Student: A tryptophan on one helix of the target has binder side chains gathered all around it. What are these proteins?

Tutor: The target is General stress protein 26 from Alphaproteobacteria, and its partner is a 75-residue helical minibinder. All structures here are models, so every effect on binding is computed rather than measured.

Student: The target sequence is: MTKDHHDDTDMTPAEVQDRIWELAKKIDICMFTTWDGERQRSRPLSARVHRDQHAIYFLVDIEGHKNGEIERYPFVSLAWVDSGGHKYAVISGKAKLSNDRGKITELWSDWDKAWWEDANDPDIRLITVTPEDGELWDSPNRAVSLAKMAFAAVTGATPDMGDNAKVDL

The starting binder is: SEFREEVEREQREFREWMRENEPSEEELIRALRELREALAAQADNPSERAFMEFSILELAVASREYIEELEREAQ

How do they meet?

Tutor: That tryptophan is the target's W111. The binder's second and third helices cover it and nearby W115, reaching across to the target's D28, I29 and the strand around P44. Each step is compared with the baseline, the best design so far.

Student: Do F54L and V61K together weaken the interaction?

Tutor: No, it is predicted to tighten, and this becomes the baseline. In the third helix, L54 keeps the phenylalanine's contact with target P44 but leaves target I29. K61 touches target D28 and I29, as valine did, and adds I27, while binder L57 loses target I29 and L45. A positive charge near acidic D28 may help, but neither mutation can be credited alone.

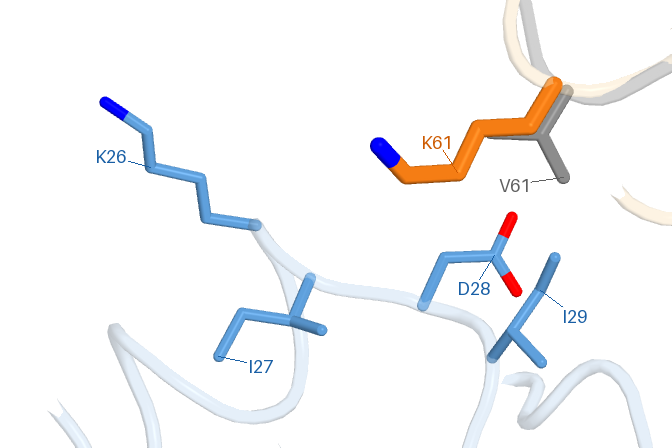
V61K beside target K26, I27, D28 and I29, with the old side chain gray, the new one orange and target residues blue. Each close-up shows one of several predicted models, with close polar atoms joined by dashes; the text goes by what most predictions agree on, which may be fewer bonds.

Student: Does binding get worse or better with R36A?

Tutor: Much worse, the prediction says. The second-helix arginine lies against target W115, whereas alanine only grazes A114. Binder E53 also loses its hydrogen bond to W115, so R36 may both cover the ring and hold that glutamate in place.

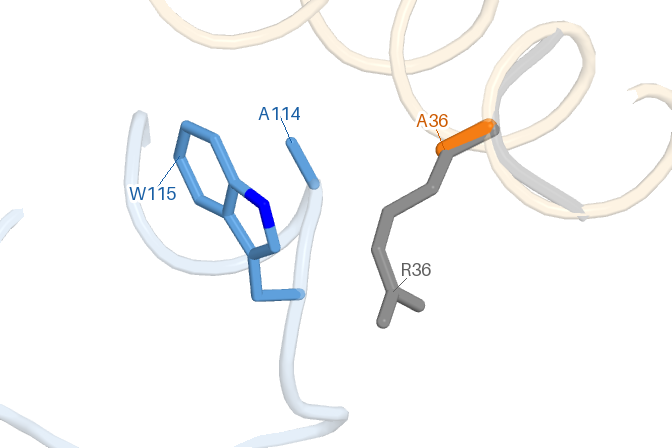
R36A with target A114 and W115.

Student: Would A50N count as an affinity-maturing mutation?

Tutor: Yes, predicted affinity improves, and N50 joins L54 and K61 in the baseline. This third-helix alanine has no steady target contact, but asparagine reaches target P44. Binder L57 also regains target I29 and L45, though K61 lets go of that I29. The longer side chain probably helps seat the helix against the strand.

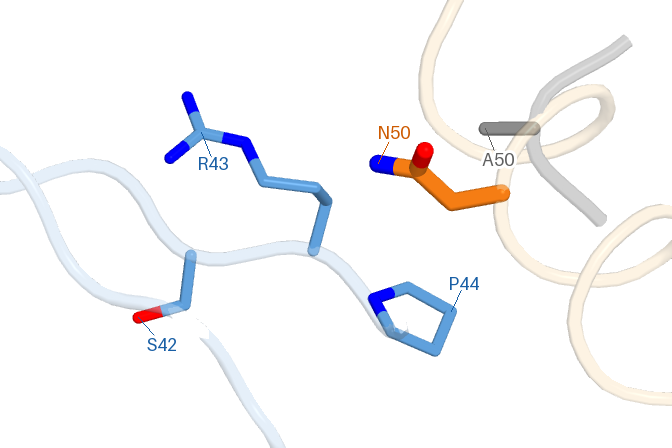
A50N with target S42, R43 and P44.

Student: Which binds more tightly, the R33K variant or the baseline?

Tutor: Neither; they look equivalent in the models, so arginine stays. From the second helix, R33 rests on target A114, forms a salt bridge with E117 and hydrogen-bonds to the backbone of K113 and W116. Lysine keeps the packing and the salt bridge, suggesting those backbone bonds are dispensable.

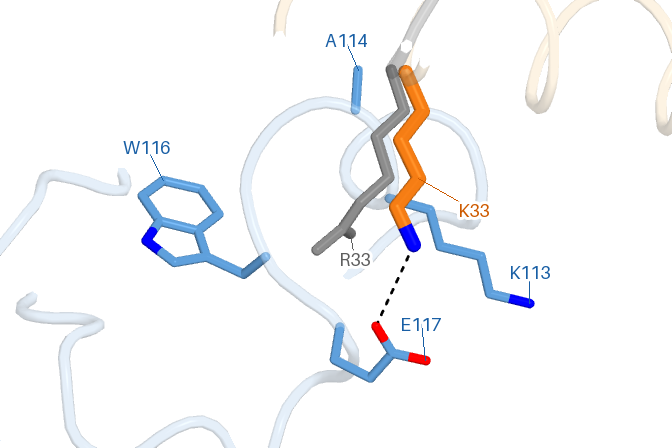
R33K with target K113, A114, W116 and E117.

Student: Does R33Y retain, exceed or fall short of the baseline's binding?

Tutor: It is predicted to fall short. Tyrosine still sits on target A114, but both the salt bridge and the backbone bonds disappear. A rigid ring seems poorly suited to reaching these polar partners.

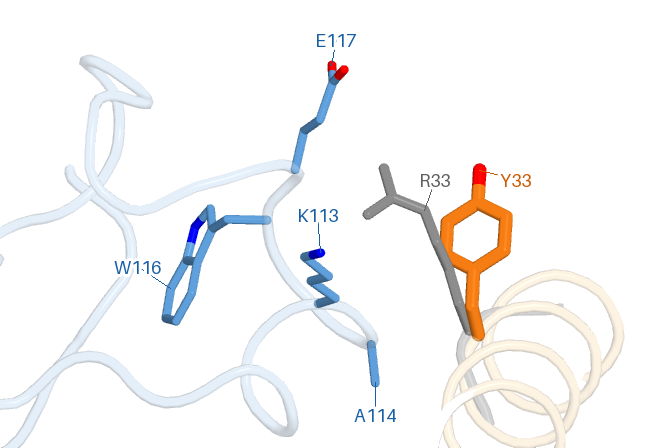
R33Y with target K113, A114, W116 and E117.

Student: What does R33F with K61Q do to binding?

Tutor: It weakens modeled binding. Phenylalanine, like tyrosine, keeps only target A114. Q61 trades lysine's packing on target I27 and D28 for a hydrogen bond to the I27 backbone and contact with target I29. The tyrosine result makes the ring a suspect, but glutamine's share is unknown.

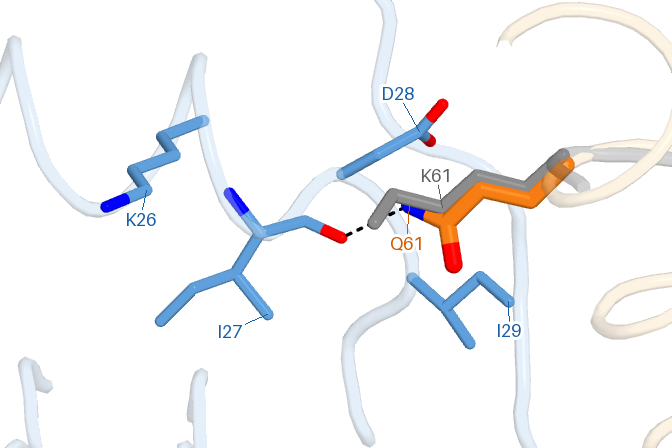
K61Q with target K26, I27, D28 and I29.

Student: Does combining E25Q with R33K weaken the interaction?

Tutor: No, the predicted interaction is essentially unaffected, and neither is kept. Q25, in the second helix, still touches target W111 while removing a negative charge near target D110. K33 again gives up the backbone bonds but holds A114 and E117.

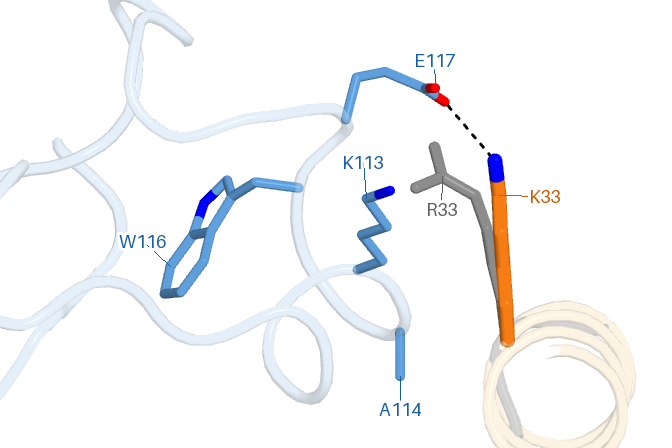
R33K with target K113, A114, W116 and E117.

Student: Is binding worse or better with L54I and K61P?

Tutor: Far worse, according to the models. I54 keeps leucine's contact with target P44, and binder L32 gains A114, but P61 loses target I27 and hardly reaches D28. Proline lacks the backbone hydrogen that a helix needs, so it is the likelier cause, although the two mutations are not separated.

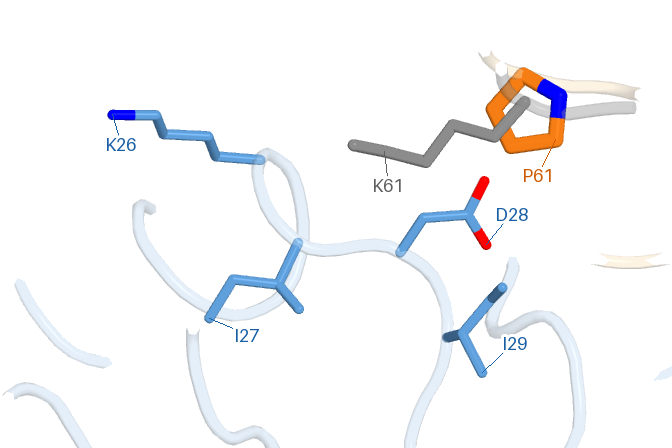
K61P with target K26, I27, D28 and I29.

Student: Would R36Y mature affinity?

Tutor: No, it erodes predicted affinity, though less than alanine does. Tyrosine lies against target W115 just as arginine does, so contact alone doesn't explain the loss. Arginine's positive charge may matter, through attraction to the tryptophan ring or to binder E53.

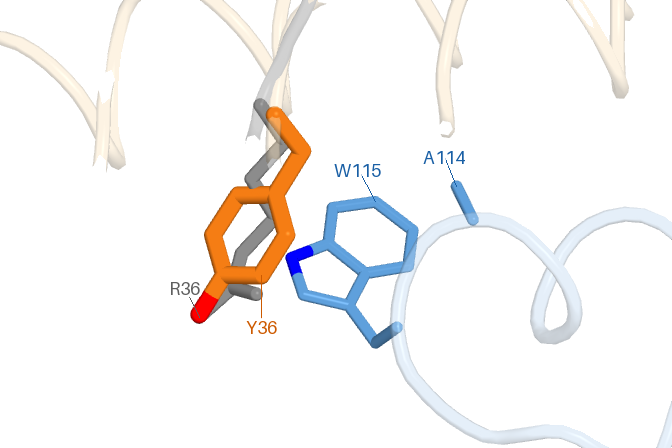
R36Y with target A114 and W115.

Student: Between E25Q alone and the baseline, which binds more tightly?

Tutor: The predictions put them about level, so E25 remains. Both side chains touch target W111. Removing the like charge beside target D110 brings no evident gain, perhaps because water already screens the repulsion.

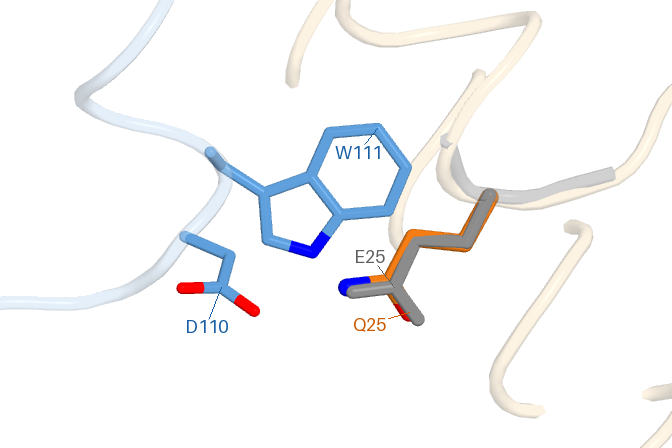
E25Q with target D110 and W111.

Student: Does E6L exceed the baseline, match it or fall short?

Tutor: It matches the baseline's computed binding and is not adopted. Position 6 lies in the binder's first helix, where neither glutamate nor leucine steadily touches the target, so the added hydrophobic surface has no partner there.

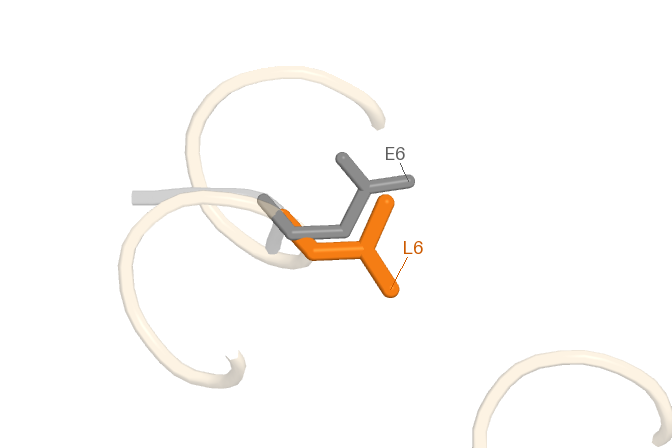
E6L, with no target residue close enough to draw.

Student: What does E5A do to binding?

Tutor: Nothing notable; predicted binding holds steady, as does the baseline. This first-helix position makes no lasting target contact before or after. Binder N50 picks up target R43, without apparent benefit.

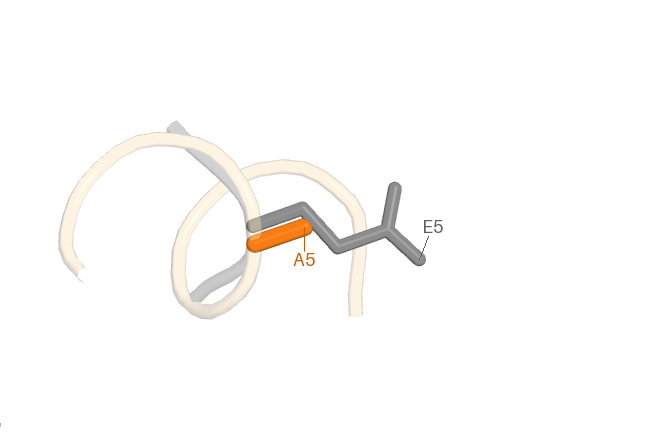
E5A, with no target residue near enough to show.

Student: Does N45S weaken the interaction?

Tutor: No, the modeled interaction is about the same, and N45 stays. It sits in the binder loop between the second and third helices, where neither small polar side chain engages the target steadily.

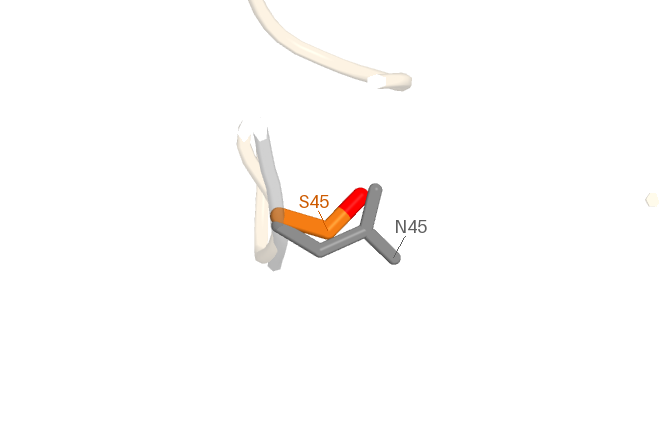
N45S, with no target residue within drawing range.

Student: Does binding get worse or better with R33N and A60V?

Tutor: Most likely neither, by prediction, so both are set aside. N33 keeps target A114 and the backbone bond to K113, but loses the W116 bond and the E117 salt bridge. In the third helix, V60 packs against target W111 and W115, which alanine only brushes, and binder K61 gains a hydrogen bond to the target's I27 backbone.

Student: So is the salt bridge unnecessary?

Tutor: Possibly. A small polar side chain may suffice at 33, or valine's packing may offset a loss. This pair cannot tell us which.

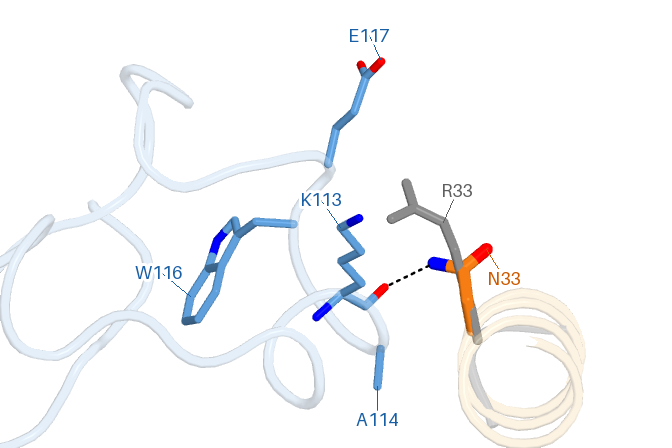
R33N with target K113, A114, W116 and E117.

Student: Is E58Q an affinity-maturing mutation?

Tutor: No, expected affinity stays flat, and E58 is retained. Glutamate and glutamine alike only skim target I29 from the third helix, so charge appears to matter little at this edge.

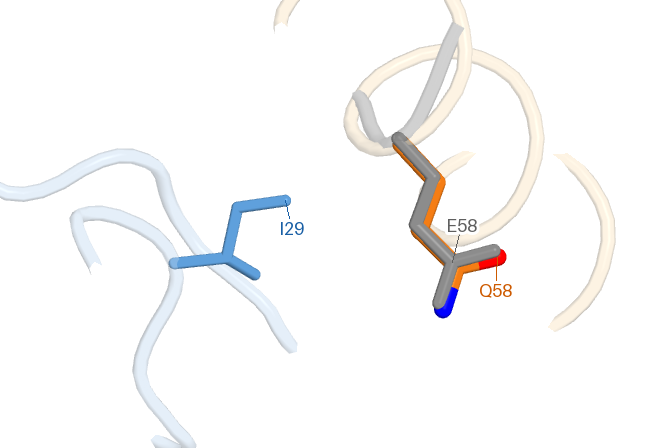
E58Q with target I29.

Student: Compare S63F with the baseline: which binds more tightly?

Tutor: The baseline, by a wide predicted margin. Serine and phenylalanine both contact target W111 from the third helix. Binder L32, N50 and K61 even gain target A114, R43 and I29, respectively, so lost contacts are not the explanation. The ring may be too bulky for the space beside W111.

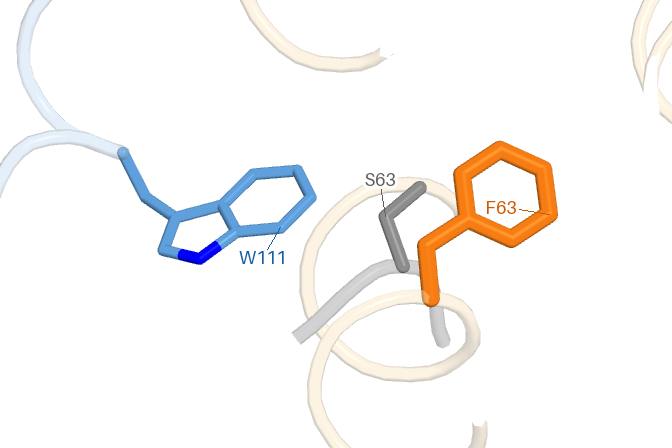
S63F with target W111.

Student: Does L28E with I29L retain, exceed or fall short of the baseline's binding?

Tutor: It falls far short in the prediction. In the second helix, binder L29 keeps isoleucine's contacts with target D110, W111 and K113. But E28 loses leucine's hold on W111, and binder L32 slips off that ring too. The same three contacts gained with S63F appear, without making up the loss. Putting a charge in the tryptophan's hydrophobic cover is the probable cause, though I29L is not tested alone.

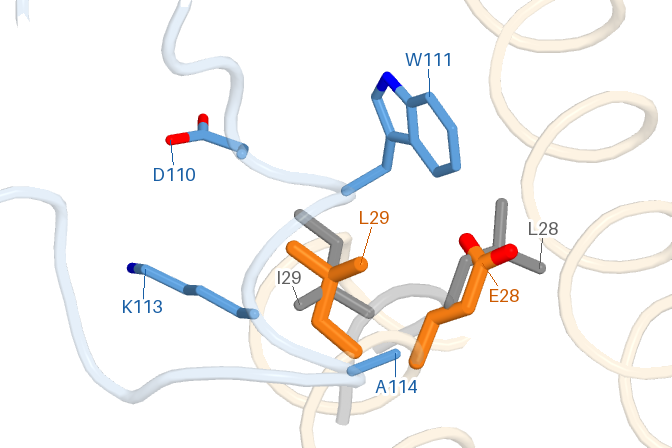
L28E and I29L with target D110, W111, K113 and A114.

Student: Which design comes out best overall?

Tutor: The one carrying F54L, V61K and A50N, which is predicted to bind better than the start, with a confidently modeled interface.

Its sequence is: SEFREEVEREQREFREWMRENEPSEEELIRALRELREALAAQADNPSERNFMELSILELAKASREYIEELEREAQ

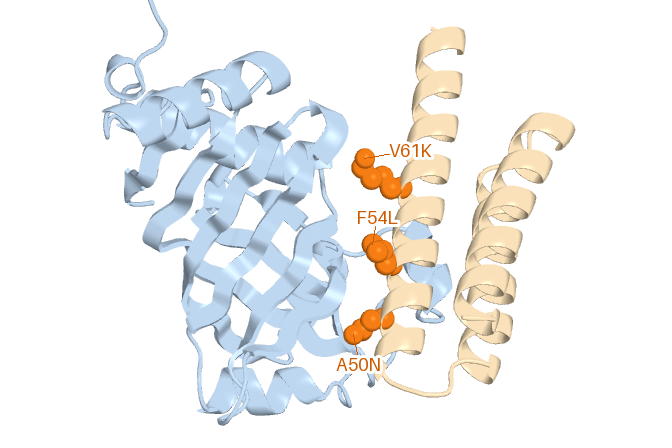
The final complex, with the target pale blue, the binder pale orange and the side chains that differ from the start as orange spheres.

Student: What does this target want from a binder?

Tutor: The predictions favor a close fit around its two tryptophans. Target W111 is enclosed by the binder's hydrophobic L28, I29, L32 and I67, with a small serine at 63. Target W115 is met by binder I56, L57, a hydrogen bond from E53, and R36, where arginine outperforms alanine and tyrosine.

Around that core, the models favor asparagine at binder position 50 against target P44, and leucine at 54 together with lysine at 61. That lysine lies by target D28, which also forms a salt bridge with binder R64. Position 33 takes arginine or lysine facing target E117, or asparagine when accompanied by V60. The mutations tried at 5, 6, 25, 45 and 58 make little predicted difference.

The predictions argue against aromatic rings at binder positions 33, 36 and 63 and against trimming 36 to alanine. Less certainly, because each comes paired with another mutation, they disfavor proline at 61 and a negative charge at 28.